# Editing a minibinder against a bacterial DUF6429 protein

Target, a bacterial DUF6429 domain-containing protein (possibly one domain of it): MQKDKINMLTLLLLYLNSWEEKGYFEPVRRAWKGHDFDTLNKLEEEGLITQSKTAKSLFLTEKGIEVAKGLESLLNNLKVE

Starting minibinder, 71 residues: SSRPQRTLRELRNIYEKIKEMFKDGNLSRSFADAFMELLYEVLQEVAKRYGLEDDEDYKELKAEIEEFLNQ

Predicted complex (target, then binder):
Amino acid sequence: MQKDKINMLTLLLLYLNSWEEKGYFEPVRRAWKGHDFDTLNKLEEEGLITQSKTAKSLFLTEKGIEVAKGLESLLNNLKVE
Amino acid sequence: SSRPQRTLRELRNIYEKIKEMFKDGNLSRSFADAFMELLYEVLQEVAKRYGLEDDEDYKELKAEIEEFLNQ
Repeated sequence: MQKDKINMLTLLLLYLNSWEEKGYFEPVRRAWKGHDFDTLNKLEEEGLITQSKTAKSLFLTEKGIEVAKGLESLLNNLKVE
Repeated sequence: SSRPQRTLRELRNIYEKIKEMFKDGNLSRSFADAFMELLYEVLQEVAKRYGLEDDEDYKELKAEIEEFLNQ
């Protein structure tokens, strides 16, 4: 459970630091890999990201973005005002 | 609708989405549980801040999350 919470919060960090890749009709969202190897592999196993062997960045899947947006919304609902 | 009621509705929508993803096989049990535990804590804090502890929609959502986590 603690590891899964860390993995989930890492997904949120990936999303918050991500950027939109230009040159596609559909939005493609990428983030840097600078996180624990086992964590990134678990997120990929869950279908939340797709890693590239040759790049320092990864792709967030549609599922990964959806989960990350849910996490962001949860935290935003803790803000007063 | 009021800010407290919009917030409860938003939390309900998030819950339904995660539950659907789990039921469809798109999230593992462990990820769904981790998400639902966080949602549970956020829901209770929101209810405390807005004074919603007796609100029927709050109580219903809280019970559904508790049931999810107890299976």

The site was mostly helical. The target offered a hydrophobic surface made of M8, L43, L48, V67, L71, L74 and L78, bordered by polar residues including D4, K5, N7, E46, K63 and N77. The binder met it with two helices and their connecting loop. All structures and binding effects here are computational predictions, with no experimental measurements behind them.

A script chose the edits, applying each round to the parent, meaning the best design up to that point.

## Round 1: L38Y

Binder L38, in helix 2, rested against target L74. With tyrosine there, the design was more likely to bind, by the model, and it became the parent.

Y38 reached target M8, L71 and L78 as well as L74. The larger ring probably covered more of this hydrophobic surface, outweighing the contacts that helix 1 lost with target S73 and N77.

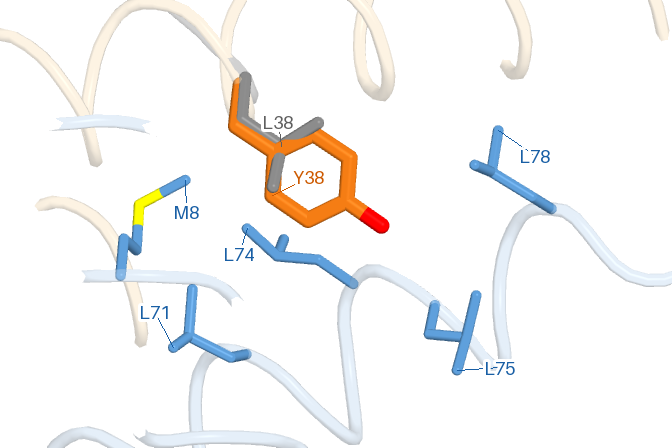
L38Y beside target M8, L71, L74 and L78, with the old side chain in gray, the new one in orange and target residues in blue. Here and below, any dashes link polar atoms that lie close in one sampled model; the text follows the consensus of the predictions, so the two can differ.

## Round 2: I14E and Y38F

Binder I14, in helix 1, touched target L74, while Y38 lay against target M8, L71, L74 and L78. The pair of edits was predicted to stabilize the complex, and both were carried forward.

E14 and F38 kept those same partners. Removing a hydroxyl from nonpolar surroundings may have helped, but neither edit was tested alone.

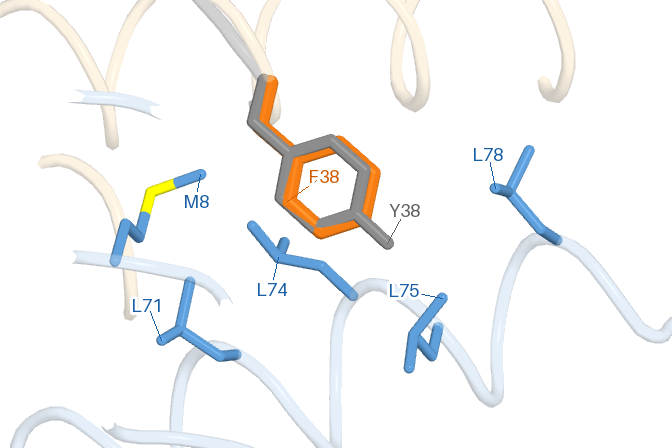
Y38F with target M8, L71, L74 and L78.

## Round 3: M21W and A34G

M21, in binder helix 1, contacted target E66 and V67, and A34, in helix 2, contacted target D4 and M8. The combination was computed to be unfavorable, so the parent stayed.

W21 touched only target K63, and G34 hardly reached M8. Lost packing, or glycine's tendency to loosen a helix, may have outweighed a regained salt bridge from binder K17 to target E66.

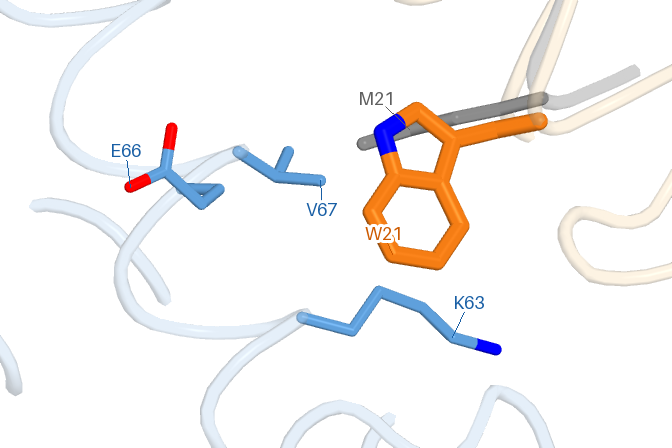
M21W near target K63, E66 and V67.

## Round 4: L39W

L39, in binder helix 2, leaned on target L74. Tryptophan made the design much less likely to bind, by the model, and was dropped.

The variant could not be placed on the target with confidence, so its contacts were unknown. One plausible inference is that the bulky indole did not fit the space leucine had occupied.

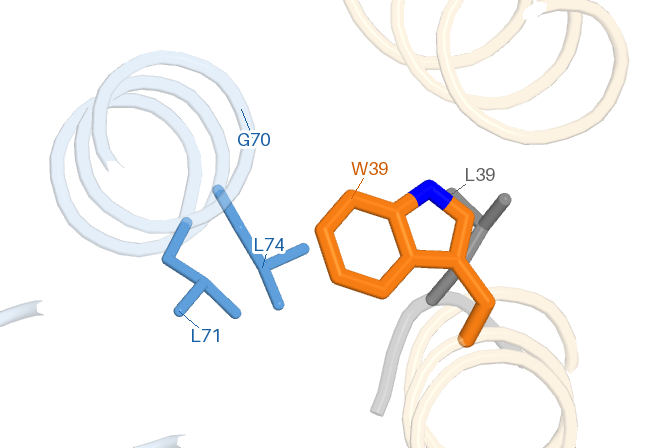
L39W with target G70, L71 and L74.

## Round 5: E10R, S28T and L39I

Binder E10, in helix 1, grazed target N77. Loop residue S28 hydrogen-bonded to target E46, including through a backbone contact, and L39 touched target L74. Together the edits were predicted to destabilize the complex strongly, and none was kept.

All three new residues retained their partners, so the contacts did not explain the drop. Threonine and isoleucine both branch close to the backbone, which might have strained the loop or helix.

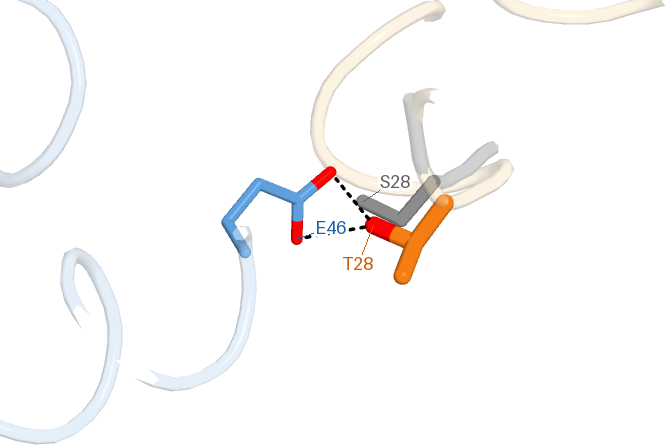
S28T beside target E46.

## Round 6: S28N and R49I

Binder S28 hydrogen-bonded to target E46. R49, in helix 2, lay against target L78 and hydrogen-bonded to its backbone. This pair was computed to be highly unfavorable, leaving the parent in place.

N28 kept the bonds to target E46, though binder F31 lost touch with that residue. I49 gave up its hydrogen bond and met target V80 instead. Either a disturbed loop or the missing bond could have contributed.

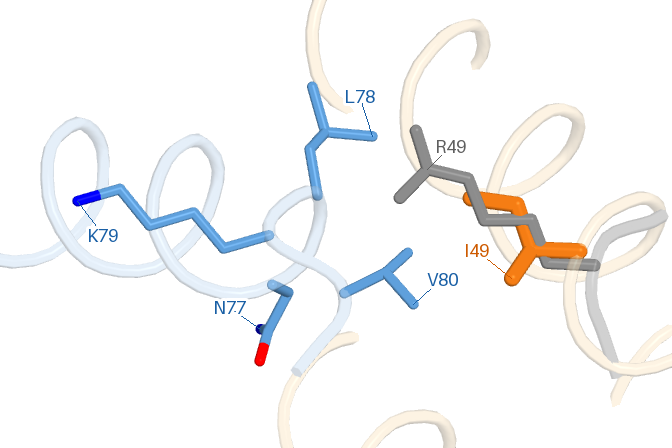
R49I near target N77, L78, K79 and V80.

## Round 7: N26E, S30G and F31Y

Binder loop residue N26 made a backbone hydrogen bond with target K63. Early in helix 2, S30 skimmed target D4, and F31 sat among target N7, M8, L43, E46 and L48. By the model, the edited design was more likely to bind, and it became the new parent.

E26 kept the backbone bond and added a salt bridge to target K63. Y31 retained the ring's partners, reached target D4 and hydrogen-bonded to N7, while G30 remained barely in contact. The new polar interactions suited the site's rim, but this round could not divide the credit.

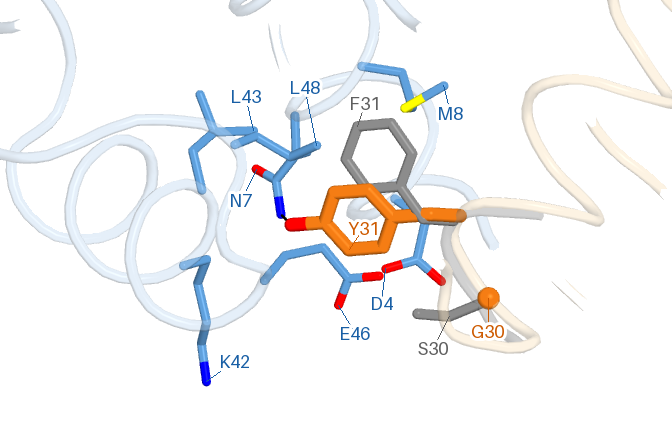
F31Y and S30G with target D4, N7, M8, L43, E46 and L48.

## Round 8: E26I, L27V and V42T

In the binder loop, E26 paired with target K63 and L27 rested on target E46. V42, in helix 2, touched target L74 and L78. A large destabilization of the complex was predicted, and the edits were discarded.

I26 kept the backbone bond but could not form the salt bridge. V27 only brushed target V67, and T42 lost L74 while bringing a hydroxyl toward L78. Any of these could have been costly.

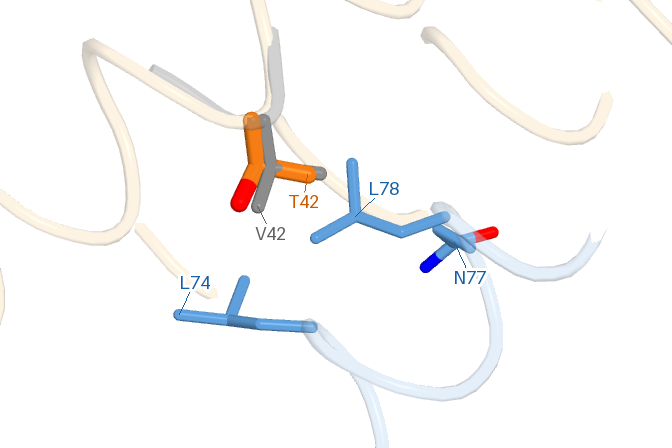
V42T with target L74, N77 and L78.

## Round 9: G30S

Binder G30 had only marginal contact with target D4. Restoring the original serine was computed to be unfavorable, so glycine stayed.

S30 was just as marginal, but neighboring Y31 lost its contact with target D4. Glycine may have given the start of helix 2 the room or flexibility to seat that ring. This suggested that S30G had contributed in round 7.

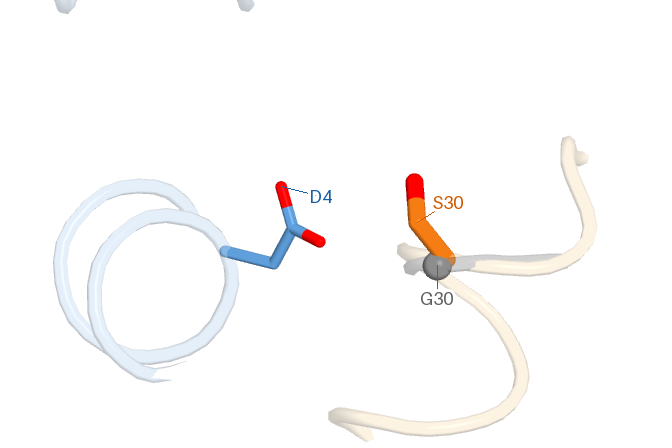
G30S beside target D4.

## Round 10: R49V

Binder R49 donated a hydrogen bond to the backbone of target L78. Valine left the design about as likely to bind, by the model, and the parent was retained.

V49 and binder Y50 both met target V80, and binder R3 bonded to the backbone of target K79. The arginine's bond thus seemed replaceable. That cast suspicion on S28N in round 6, although the parent and the residue at 49 had been different there.

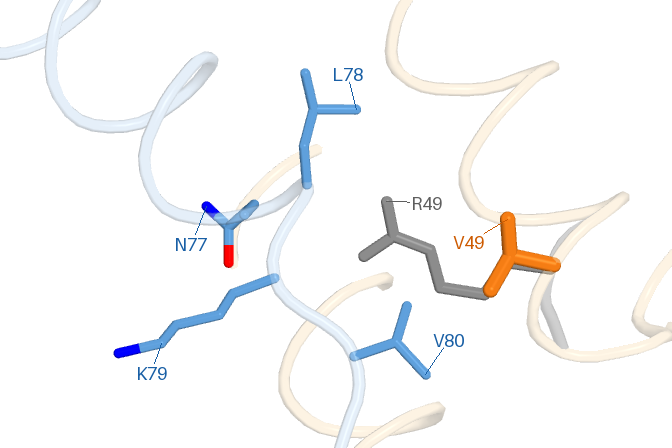
R49V near target N77, L78, K79 and V80.

## Round 11: E14L, L27M and E45D

Binder E14 touched target S73 and L74, L27 touched target E46, and E45, in helix 2, touched target L78. The set was computed to be very unfavorable and was not adopted.

L14 contacted target G70 and L74, M27 shifted to V67, and the shorter D45 bonded to the backbone of K79. Binder T7 and L11 also came away from target N77. The interface seemed to have shifted, with no single edit clearly responsible.

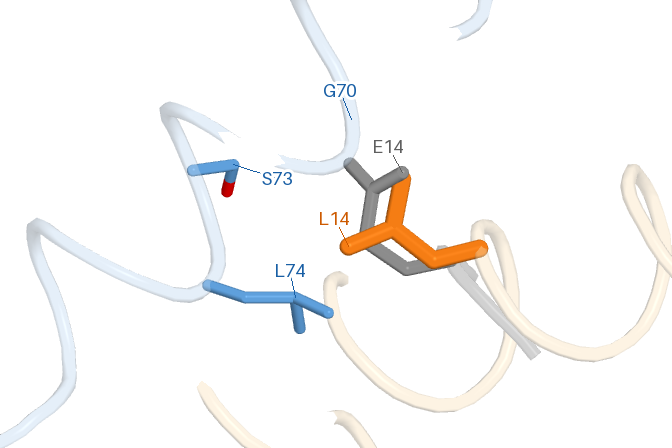
E14L with target G70, S73 and L74.

## Round 12: E26F, F35W and E37R

Binder E26 formed a salt bridge with target K63. In helix 2, F35 covered target M8, G70, L71 and L74, while E37 touched target M1 and formed a salt bridge with K5. These edits were predicted to destabilize the complex, so the parent stood.

Both salt bridges disappeared, and W35 exchanged target L74 for V67. Losing the acidic partners of two target lysines, and putting a positive charge near one, was a plausible cause. The tryptophan's own effect remained unknown.

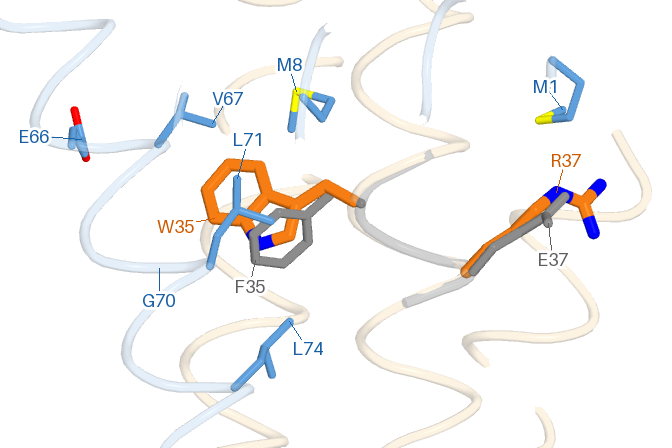
F35W and E37R with target M1, M8, V67, G70, L71 and L74.

## Round 13: L27I

L27, in the binder loop, lay against target E46. Its isomer isoleucine made the design far less likely to bind, by the model, and leucine was kept.

I27 only grazed target E46, K63 and V67. Binder E26 lost its salt bridge, and F38 moved from target K5 and L9 toward L74 and L78. Since size and hydrophobicity hardly changed, leucine's shape probably mattered for positioning the loop and helix 2.

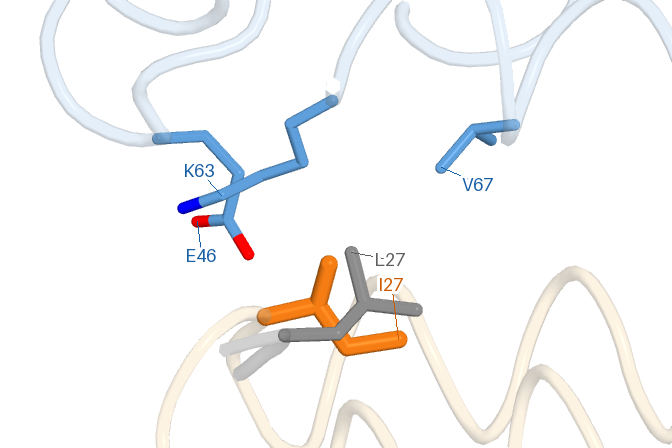
L27I among target E46, K63 and V67.

## Round 14: E10S and F38I

Binder E10 scarcely reached target N77, and F38 by now contacted target K5, L9 and L71. The computed effect was roughly neutral, and the parent did not change.

S10 hydrogen-bonded to target S73 and N77, I38 touched only L74, and the salt bridge from binder E26 was lost. The new bonds may have offset those losses, or the ring at 38 may have been dispensable in this setting.

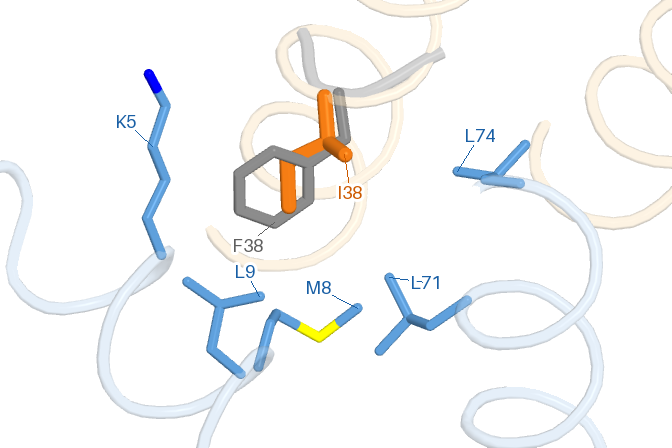
F38I with target K5, M8, L9, L71 and L74.

## Round 15: E10L, L27A and A34E

Binder E10 brushed target N77, L27 rested on target E46, and A34 sat against target D4 and K5. The three edits were predicted to destabilize the complex severely and were left behind.

No reliable bound arrangement emerged. Alanine at 27 removed most of a side chain already shown to be sensitive, and glutamate at 34 may have been crowded or repelled by target D4. Both explanations were tentative.

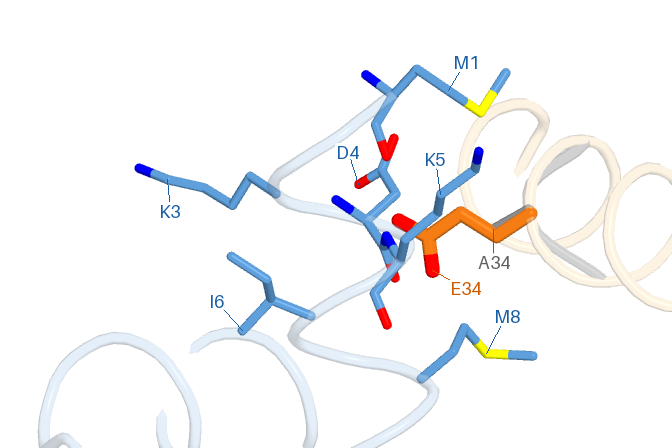
A34E, superimposed on the parent's pose, near target M1, D4, K5 and M8.

## Round 16: Y31F and E37M

Binder Y31 sat among target D4, M8, L43, E46 and L48 and hydrogen-bonded to N7. E37 touched target M1 and paired with K5. The predicted stability of the complex was essentially unchanged, so the parent remained.

F31 lost the hydrogen bond and target D4 and L43 but reached V67, while M37 kept only M1. Neither the tyrosine's bond nor this salt bridge looked essential, though new packing may have compensated.

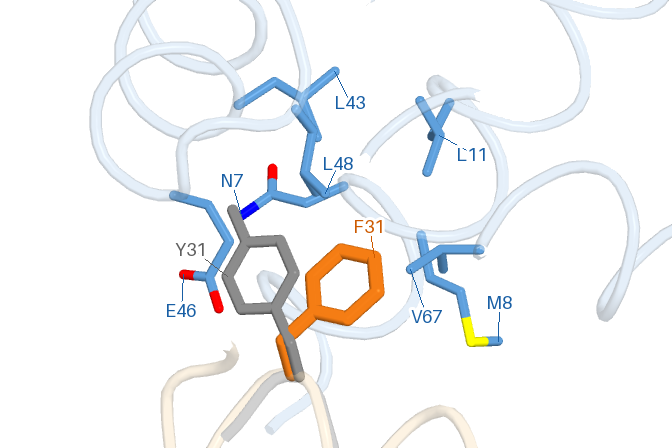
Y31F with target N7, M8, L43, E46, L48 and V67.

## Round 17: E26T, F38M and L39Y

Binder E26 paired with target K63, F38 touched target K5, L9 and L71, and L39 touched target L74. By the model, the variant was much less likely to bind, and it was set aside.

T26 lost the salt bridge, and M38 made only glancing contacts. Y39 still met target L74, but binder F35 no longer did. Crowding by a ring at 39 would agree with round 4, although the other edits could also have hurt.

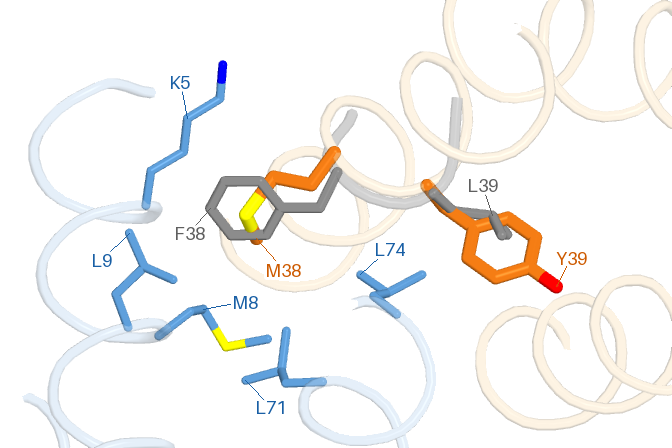
F38M and L39Y with target K5, M8, L9, L71 and L74.

## Round 18: F35M

The ring of binder F35 lay across target M8, G70, L71 and L74. Methionine was computed to be strongly unfavorable, and phenylalanine stayed.

M35 kept target M8 and L71 and gained V67, but lost G70 and L74. Binder L27 and Y31 lost contacts too. Glycine leaves a shallow hollow on a helix, and a flat ring probably filled the one at target G70 better than a flexible chain could.

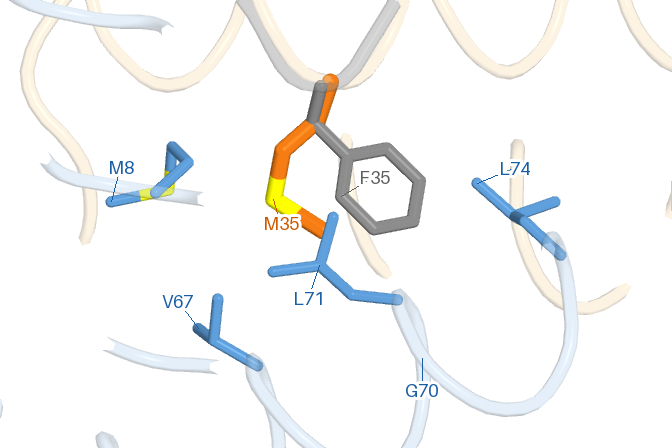
F35M with target M8, V67, G70, L71 and L74.

## What this target wants from a binder

The best design came from round 7 and carried I14E, N26E, S30G, F31Y and L38F. By the model, it was far more likely to bind than the starting design, and its interface was predicted with confidence.

Final sequence: SSRPQRTLRELRNEYEKIKEMFKDGELSRGYADAFMEFLYEVLQEVAKRYGLEDDEDYKELKAEIEEFLNQ

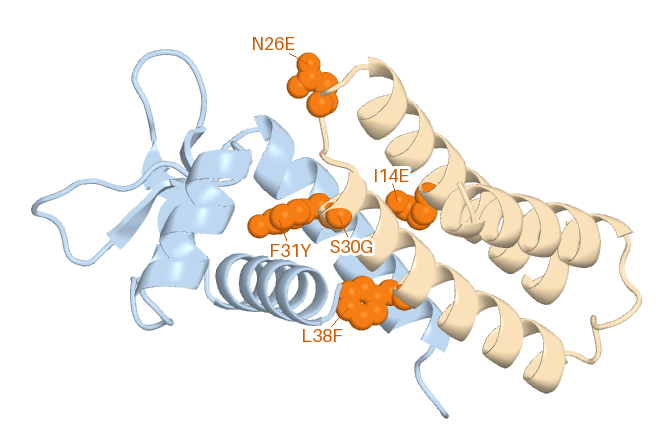
The whole final complex, with the target in pale blue, the binder in pale orange and side chains that differ from the start as orange spheres.

The predictions favored a hydrophobic face on binder helix 2. That meant phenylalanine at 35, over target M8, G70, L71 and L74, and a ring at 31 near target L43 and L48. Tyrosine or phenylalanine suited 38, although isoleucine was tolerated alongside E10S. Leucine was preferred at 39, beside target L74. Every variant changing it fared much worse, but only tryptophan was tested alone.

Around the loop, the predictions favored leucine at 27 and glycine at 30, each supported by a single edit. Keeping S28 against target E46, a small A34 and a nonpolar V42 also looked prudent, on the weaker evidence of combined edits.

The polar rim was more forgiving. Glutamates at 26 and 37 complemented target K63 and K5, yet each salt bridge was lost in a variant with no predicted net cost, as were the hydrogen bonds from binder Y31 and R49. The clearest things to avoid, by the model, were removing the ring at 35, adding bulk at 39, reshaping the side chain at 27 and restoring serine at 30.